# Reading a Nanobody Interface, One Replacement at a Time

The target is a plasmid stabilization protein from Bacteroidota, and the sequence shown may be only one domain of it.

Target sequence: MAYKVVIEPDAQTDIDKAFEYYLSITDNAKVITNLYDDIEQAYNALKLNPFYQVRSKQYKALPLKHFPFLLFFEVLEKQRVVKILALFNTSQNPEKYP

Starting nanobody, the first baseline, numbered sequentially along the chain: QVQLQESGGGLVQAGGSLRLSCAASGSILHIYTMGWYRQAPGKEREFVATIARVFRENYADSVKGRFTISRDNAKNTVYLQMNSLKPEDTAVYYCAVEARLRGSSSGTKRYWGQGTQVTVSS

This is the structural model for those sequences.
């Protein structure tokens, strides 16, 4: 039985900021499409198997395939819900991770 | 410049269904949020539903469970499937998008369609 994946408001803001960043440095629509595809792949992977390496205290993380971001989430196992909490740029200092 | 073309409005009996469509065209670089708002005569425009590019949907309480929003990112088109329609759903429905245009330095703006009439008879 698949998990329900929910994107929290702060995570949606992070995702929008990632798109704004790439839109500010390129007009190449392929880059924007590839970012969307990476996020979609991560979203779909979490529906099937949300058991990934812990990157922060109580939160789990999933790297995007082609872009330097970590997608932080928590699993509410009793409800079978995955809450996507943040998208964090991996070129930043790891101590700033949530 | 952005053009929003709504379609699918009309007259329907209570309990019926309609599907609204809104295609965005023009010099669009990226559309973040697409959505629907409605305005009945003598009332303020009210939120109906929005959908982010990446999966987040929001609905007004009055339509939750009856209306479903979706989008086709390849076509820059948003849809609103309206089921179990009630007379109180009668309104002009407006498409809105939050988008960034090609060559624009002004960032993301909200753009509105001209509206499509939905009339639900009892």
């Amino acid at each position: 039985m698949a998990y329900k994946v929910v994107i929290e408001p702060d995570a949606q803001t992070d995702i929008d900021k990632a798109f704004e960043y790439y839109l500010s440095i390129t007009d190449n629509a392929k880059v924007i499409t590839n970012l969307y595809d990476d996020i979609e792949q991560a979203y779909n992977a979490l529906k099937l198997n949300p058991f990934y390496q812990v990157r922060s205290k109580q939160y789990k993380a999933l790297p995007l395939k082609h872009f330097p971001f970590l997608l932080f989430f928590e699993v509410l196992e009793k409800q079978r819900v995955v809450k996507i909490l943040a998208l964090f740029n991996t070129s930043q200092n790891p101590e700033k991770y949530p | 410049q952005v053009q929003l073309q709504e379609s699918g409005g009309g007259l329907v009996q209570a309990g019926g269904s309609l599907r609204l469509s809104c295609a965005a065209s023009g010099s669009i670089l990226h559309i973040y949020t697409m959505g629907w708002y409605r305005q009945a005569p003598g009332k303020e425009r009210e939120f109906v539903a929005t959908i982010a590019r990446v999966f987040r949907e929001n609905y007004a309480d009055s339509v939750k469970g009856r209306f479903t929003i979706s989008r086709d990112n390849a076509k820059n088109t948003v849809y609103l499937q309206m089921n179990s329609l009630k007379p109180e759903d009668t309104a002009v429905y407006y498409c809105a998008v939050e988008a960034r245009l090609r060559g624009s330095s002004s960032g993301t703006k909200r753009y509105w369609g001209q509206g499509t009439q939905v009339t639900v008879s009892s």

The structures here are computed, and so are the verdicts on binding, which rest on how predicted interfaces score; nothing was measured in a laboratory.

## The second binding loop, CDR2

What happens if a rigid residue takes the place of an aromatic one in CDR2, with F to P at position 55?

Prediction: the replacement is harmful, and the baseline stays as it was. No reliable docking is modelled for either version, so there are no contacts to compare. One plausible reason is chemical: proline gives up the broad aromatic ring that phenylalanine can offer to a greasy surface.

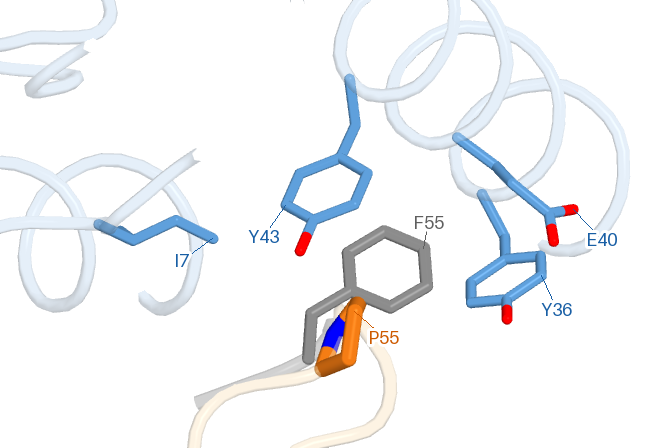
F to P at position 55, with the old side chain gray, the new one orange, and the target's I7, Y36, E40 and Y43 blue. In every panel, a dashed line is a polar contact in that particular model; the description keeps to bonds found in a majority of the models.

Next door sits a long, positively charged side chain. Does the loop need it, or would a greasy one do, as in R to L at position 56?

Prediction: the leucine version is a poorer predicted binder, so R56 remains in the baseline. Again neither model places the binder with confidence, and the contacts cannot explain the result. Leucine has no polar group at all, which may be what costs it here.

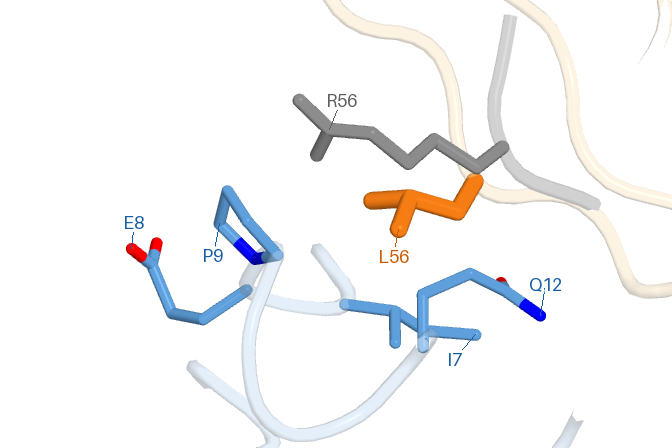
R to L at position 56, shown with the target's I7, E8, P9 and Q12.

Suppose the side chain at that same position stays polar but loses its charge. How does R to Q at position 56 fare?

Prediction: affinity is lower than the baseline's, and the replacement is dropped. The docking is still unsettled before and after. Glutamine can form hydrogen bonds, so the inference is modest: polarity alone does not seem to be enough at this position.

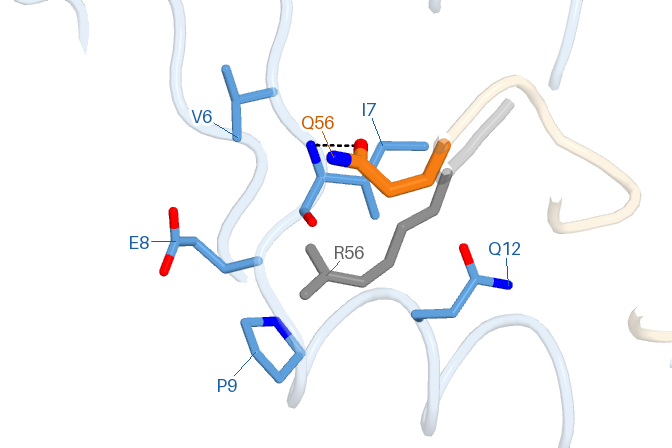
R to Q at position 56, shown with the target's V6, I7, E8, P9 and Q12.

Back to position 55. If proline is a special case because of its stiffness, what about a small, polar, more flexible residue, F to N?

Prediction: this replacement diminishes binding, and F55 is kept. No trustworthy contacts exist for either side chain. Asparagine and proline differ in most respects, but both lack the aromatic ring, so its loss is a reasonable suspect in both steps.

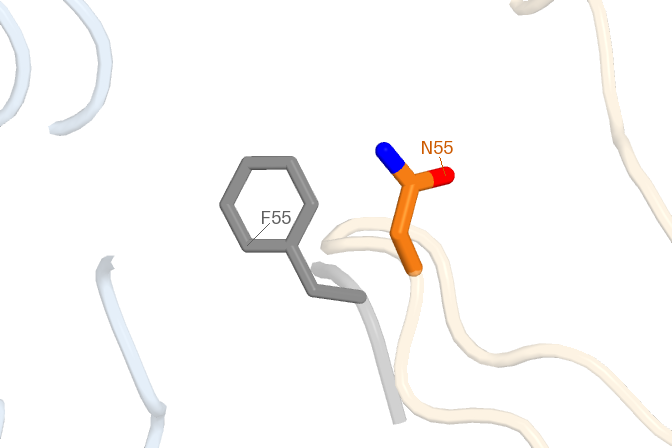
F to N at position 55, with the old binder laid onto the new pose and no target residue close enough to be drawn.

## The first binding loop, CDR1

Now to CDR1, where an aromatic residue could become a larger aromatic one. Is bigger better with Y to W at position 32?

Prediction: the tryptophan version is a poorer binder than the baseline, which therefore keeps Y32. The models give no dependable contacts on either side of the change. Since the aromatic character is preserved, the added bulk may be the difficulty.

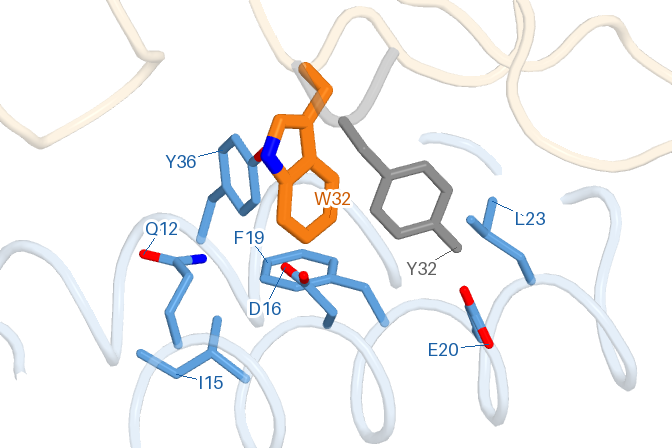
Y to W at position 32, shown with the target's Q12, I15, D16, F19, E20, L23 and Y36.

Can two loops change together? This step pairs H to R at position 30, in CDR1, with R to L at position 56, in CDR2, which moves a positive charge from one loop to the other.

Prediction: the pair is harmful, and neither replacement is carried forward. Neither residue has a confidently modelled contact before or after. Leucine at position 56 already looked unfavorable by itself, and the new arginine evidently does not make up for it. What H30R would do alone remains unknown.

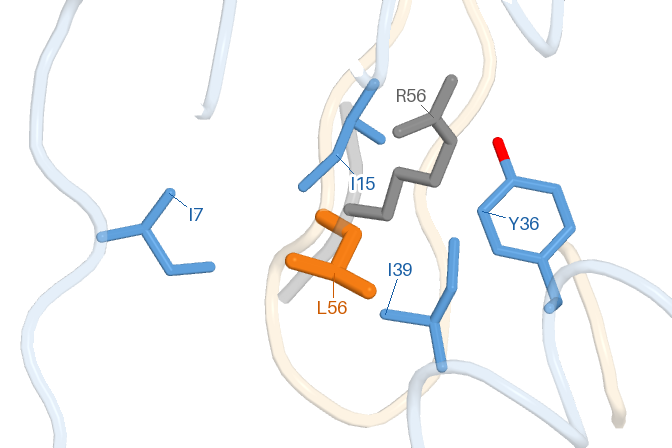
R to L at position 56 from the paired change, with the old binder laid onto the new pose and the target's I7, I15, Y36 and I39 drawn.

What if CDR1 takes both a stiff residue and a charged one, L to P at position 29 and Y to R at position 32?

Prediction: binding is diminished, and the baseline is unchanged. The docking stays uncertain, so the contacts are silent on the cause. Proline restricts the loop's backbone, while arginine replaces an aromatic ring with a charged chain; either could be to blame, and this step cannot separate them.

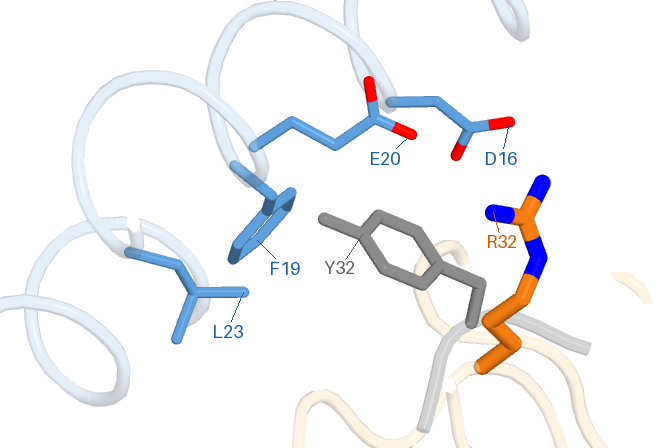
Y to R at position 32, shown with the target's D16, F19, E20 and L23.

The same two positions can be tried with different chemistry: L to Y at position 29 and Y to K at position 32. Does moving the aromatic ring along the loop help?

Prediction: this is a poorer binder too, and L29 and Y32 both stay. Without a settled pose, the cause remains open. Both pairs put a positively charged chain where Y32 was, so that exchange is a fair suspect, though position 29 changed each time as well.

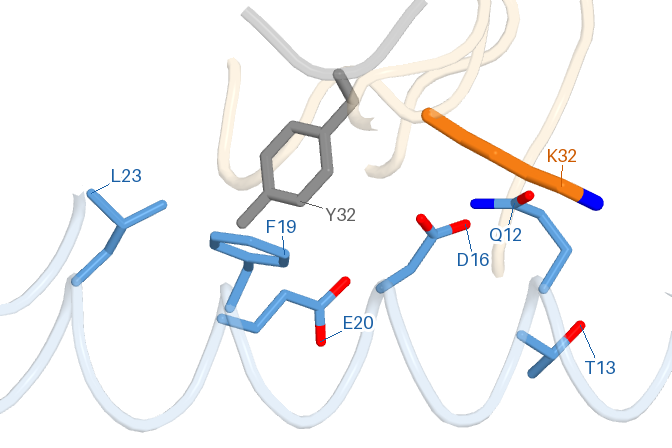
Y to K at position 32, shown with the target's Q12, T13, D16, F19, E20 and L23.

## The center of CDR2, with CDR3

Consider a gentle swap and a bold one together: R to K at position 53, in CDR2, which keeps the charge, and T to R at position 108, in CDR3, which adds one. What do they do?

Prediction: the pair boosts binding, and both replacements enter the baseline. A docked arrangement can now be read. K53 lies against the target's Y36, and R108 forms a salt bridge with the target's D16. Opposite charges attract, so the bridge may well contribute, but the two changes were not tested apart.

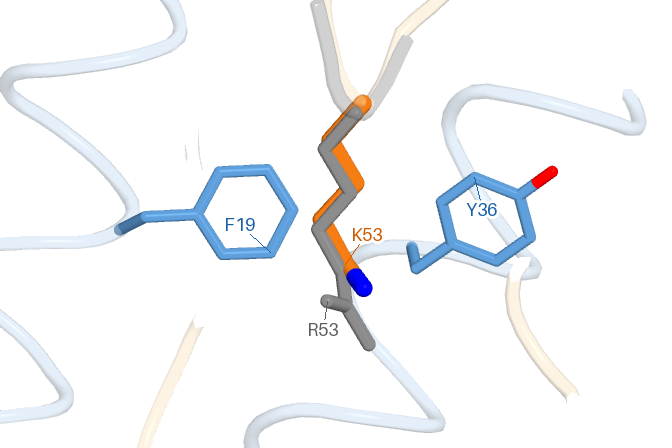
R to K at position 53, shown with the target's F19 and Y36.

K53 has an aromatic neighbor on the target. Would an aromatic side chain suit the spot better, K to Y at position 53?

Prediction: yes, affinity is higher, and Y53 joins the baseline. The lysine met only the target's Y36, whereas the tyrosine rests against both F19 and Y36. H30 loses its contact with F19 along the way. A flat aromatic ring probably suits these two aromatic neighbors better than a charged chain does.

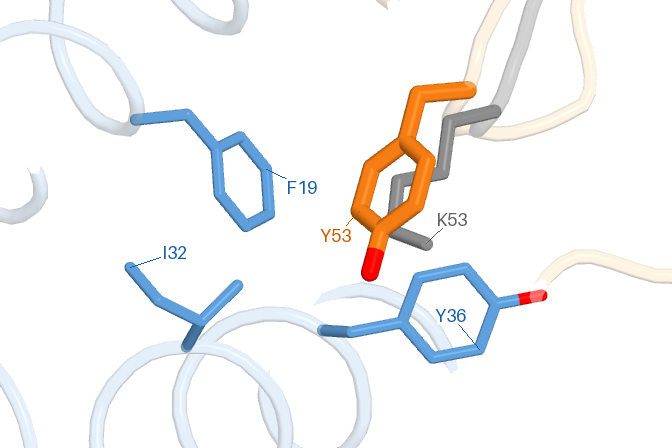
K to Y at position 53, shown with the target's F19, I32 and Y36.

One position along, can a single extra carbon matter? The replacement is V to I at position 54.

Prediction: it is helpful, and I54 is carried forward. The contacts rearrange more than they grow. V54 touched the target's I15, F19, Y36 and I39; I54 keeps Y36 and I39, and its backbone now hydrogen-bonds to Q12. Around it, Y53 gains I32 and F55 gains I15 but leaves Y36 and E40, while Y32 trades D16 for L23. Isoleucine's slightly larger greasy side chain may favor this arrangement, though the contacts do not prove it.

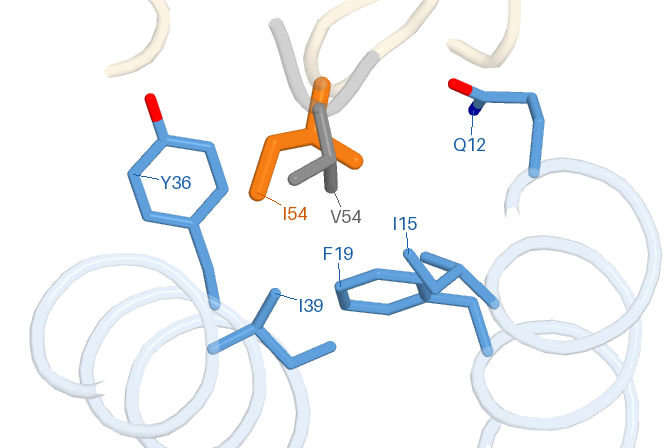
V to I at position 54, shown with the target's Q12, I15, F19, Y36 and I39.

How particular is position 53 about its ring? Try one that is smaller and more polar, Y to H.

Prediction: the replacement is strongly harmful, and Y53 stays. The tyrosine was nestled among the target's F19, I32 and Y36; with histidine, the model no longer finds a dependable docking. A likely reason is that histidine offers less greasy surface to these three residues.

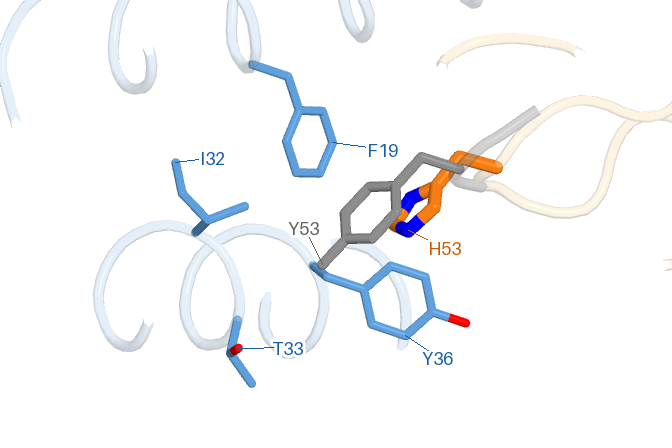
Y to H at position 53, shown with the target's F19, I32, T33 and Y36.

Could the aromatic ring shift by one position, with F to L at position 55 and R to Y at position 56?

Prediction: this pair is a far poorer binder, and the baseline keeps F55 and R56. In the baseline, F55 reaches the target's I7, I15, I39 and Y43, and R56 lies along Q12. Both sets of contacts disappear from the confident model. Leucine is greasy but has no ring, which may weaken the hold on that pocket, yet the tyrosine next door could equally be at fault.

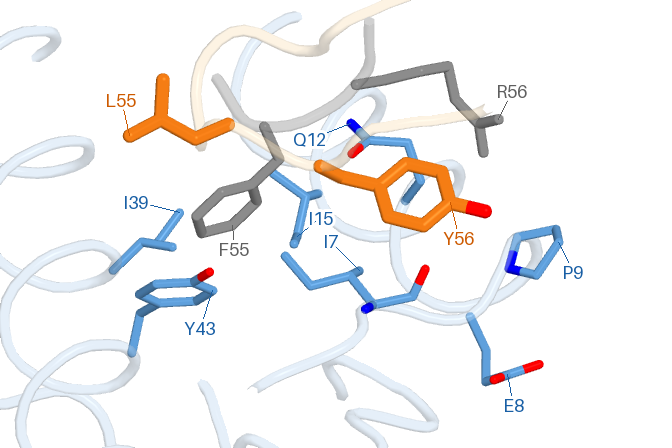
F to L at position 55 and R to Y at position 56, shown with the target's I7, E8, P9, Q12, I15, I39 and Y43.

What if both central residues stay greasy but each gives something up: Y to F at position 53, losing a hydroxyl, and F to I at position 55, losing a ring?

Prediction: affinity is much lower, and neither replacement is kept. The contacts of Y53 with the target's F19, I32 and Y36, and those of F55 with I7, I15, I39 and Y43, can no longer be modelled with confidence. Greasiness alone appears insufficient across this pair, but which change does the damage is not resolved.

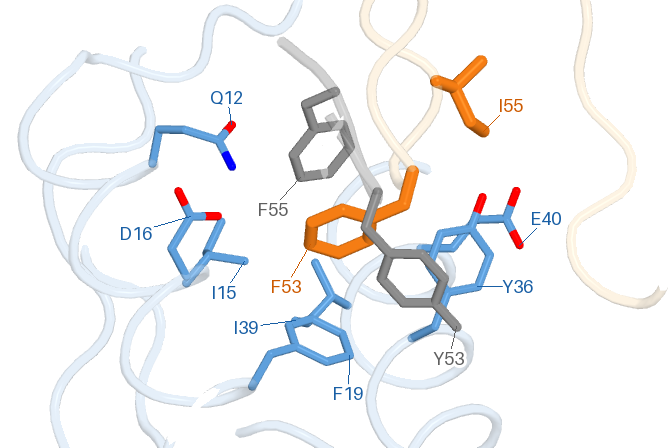
Y to F at position 53 and F to I at position 55, shown with the target's Q12, I15, D16, F19, Y36, I39 and E40.

Does charge belong at the center after all? Here Y to R at position 53 comes with R to K at position 100, in CDR3.

Prediction: binding is greatly diminished, and Y53 and R100 remain. Y53 loses its modelled place among the target's F19, I32 and Y36, while R100 had only a marginal contact with L23 to lose. Putting a charged chain among greasy residues is the more obvious liability, but the pair was not split.

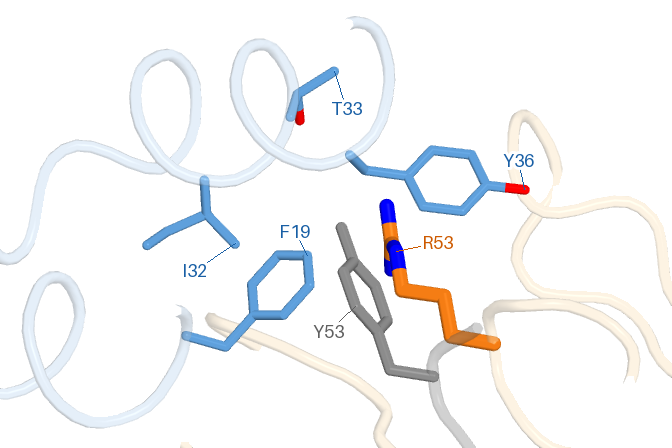
Y to R at position 53, shown with the target's F19, I32, T33 and Y36.

## CDR1 and the far edge of CDR2

Position 29 held a leucine that only grazes the target's L23 and D27 in the current model. Can a larger side chain with a hydroxyl do more there, L to Y?

Prediction: it is a better binder, and Y29 enters the baseline. The tyrosine settles against the target's L23, D27 and A29, and its side chain hydrogen-bonds to the backbone of T26. Its size and its mix of aromatic and polar character probably suit this partly polar patch. The same residue did not rescue the earlier pair with Y32K, but that was tried on a different baseline.

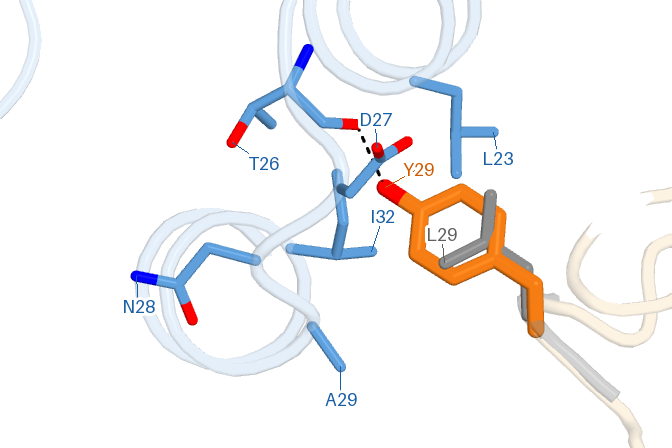
L to Y at position 29, shown with the target's L23, T26, D27, N28, A29 and I32.

Two contacting residues now become smaller: Y to S at position 32 and R to H at position 56. Is that a loss?

Prediction: the pair is helpful, and both replacements are carried forward. Y32 had leaned on the target's E20 and L23; S32 only skims E20. R56 gives up a salt bridge with D16, but H56 keeps the backbone hydrogen bond to Q12, stays against Q12, adds contact with I7, and hydrogen-bonds through its side chain to I7's backbone. Meanwhile R100 swaps a hydrogen bond to L23's backbone for a salt bridge with E20 and fuller contact with L23. The small serine may leave room for that arginine, but the credit cannot be divided.

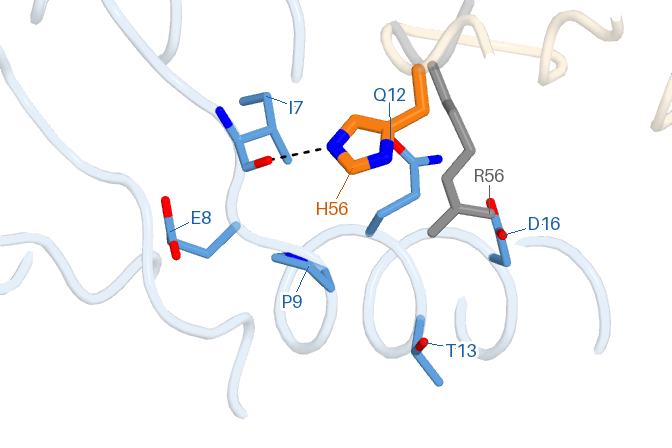
R to H at position 56, shown with the target's I7, E8, P9, Q12, T13 and D16.

Would greasier side chains improve the two histidines, with H to L at position 30 and H to W at position 56?

Prediction: the pair is strongly harmful, and both histidines stay. H30 rested on the target's L23, and H56 made its contacts with I7 and Q12; none of these survives in a confident model. Tryptophan is much bulkier than histidine and may not fit at position 56, although the leucine could share the blame.

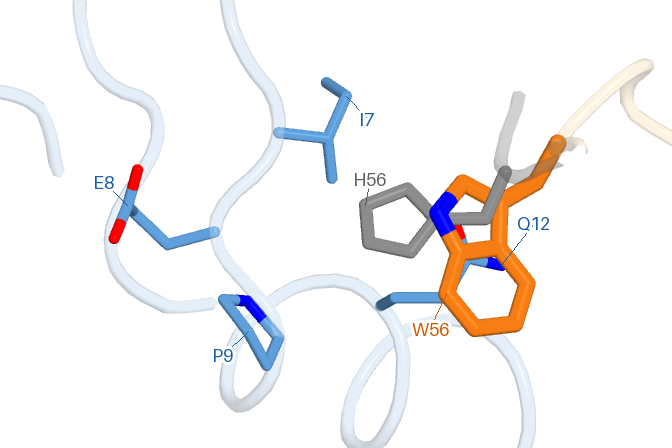
H to W at position 56, with the variant laid onto the earlier design's pose and the target's I7, E8, P9 and Q12 drawn.

The best design overall is therefore the baseline that gained S32 and H56. It is predicted to bind far better than the starting nanobody, and its interface is modelled with confidence.

Final nanobody: QVQLQESGGGLVQAGGSLRLSCAASGSIYHISTMGWYRQAPGKEREFVATIAYIFHENYADSVKGRFTISRDNAKNTVYLQMNSLKPEDTAVYYCAVEARLRGSSSGRKRYWGQGTQVTVSS

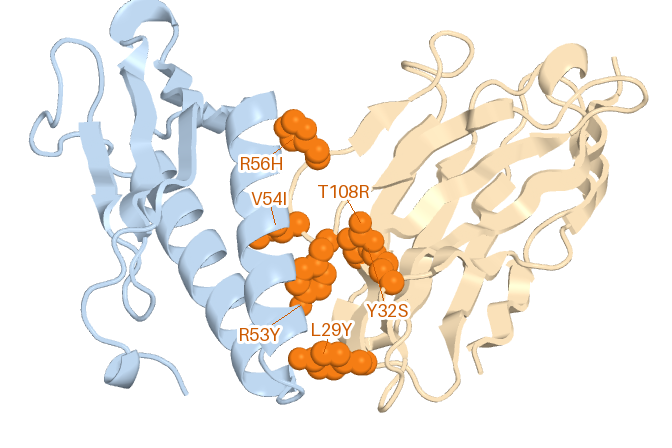
The whole final complex, with the target pale blue, the binder pale orange, and the side chains that differ from the start shown as orange spheres.

## What this target wants from a binder

The predictions favor a CDR2 that presents aromatic and greasy side chains to the target's helices. Position 53 calls for tyrosine, against F19, I32 and Y36: lysine gave way to it, histidine fared far worse, and arginine and phenylalanine did too, though only in pairs. Position 54 favors isoleucine over valine. Position 55 favors phenylalanine, among I7, I15, I39 and Y43; proline and asparagine failed alone, leucine and isoleucine in company.

At position 56, histidine is the best supported choice, with the caveat that it arrived alongside S32. Leucine and glutamine were poorer than arginine, and the bulky aromatics tyrosine and tryptophan appeared only in pairs that did badly.

In CDR1, tyrosine at position 29 is favored near T26 and L23. Position 30 keeps its histidine, since neither paired change there helped. Position 32 seems to need no large side chain: serine came with a gain, while tryptophan, arginine and lysine did not.

In CDR3, arginines suit the acidic side of the site. In the final model, both R100 and R108 form salt bridges with E20, although neither position was tested alone. What the predictions advise against is charge at the center of CDR2, the loss of its aromatic rings, and extra bulk at its edge.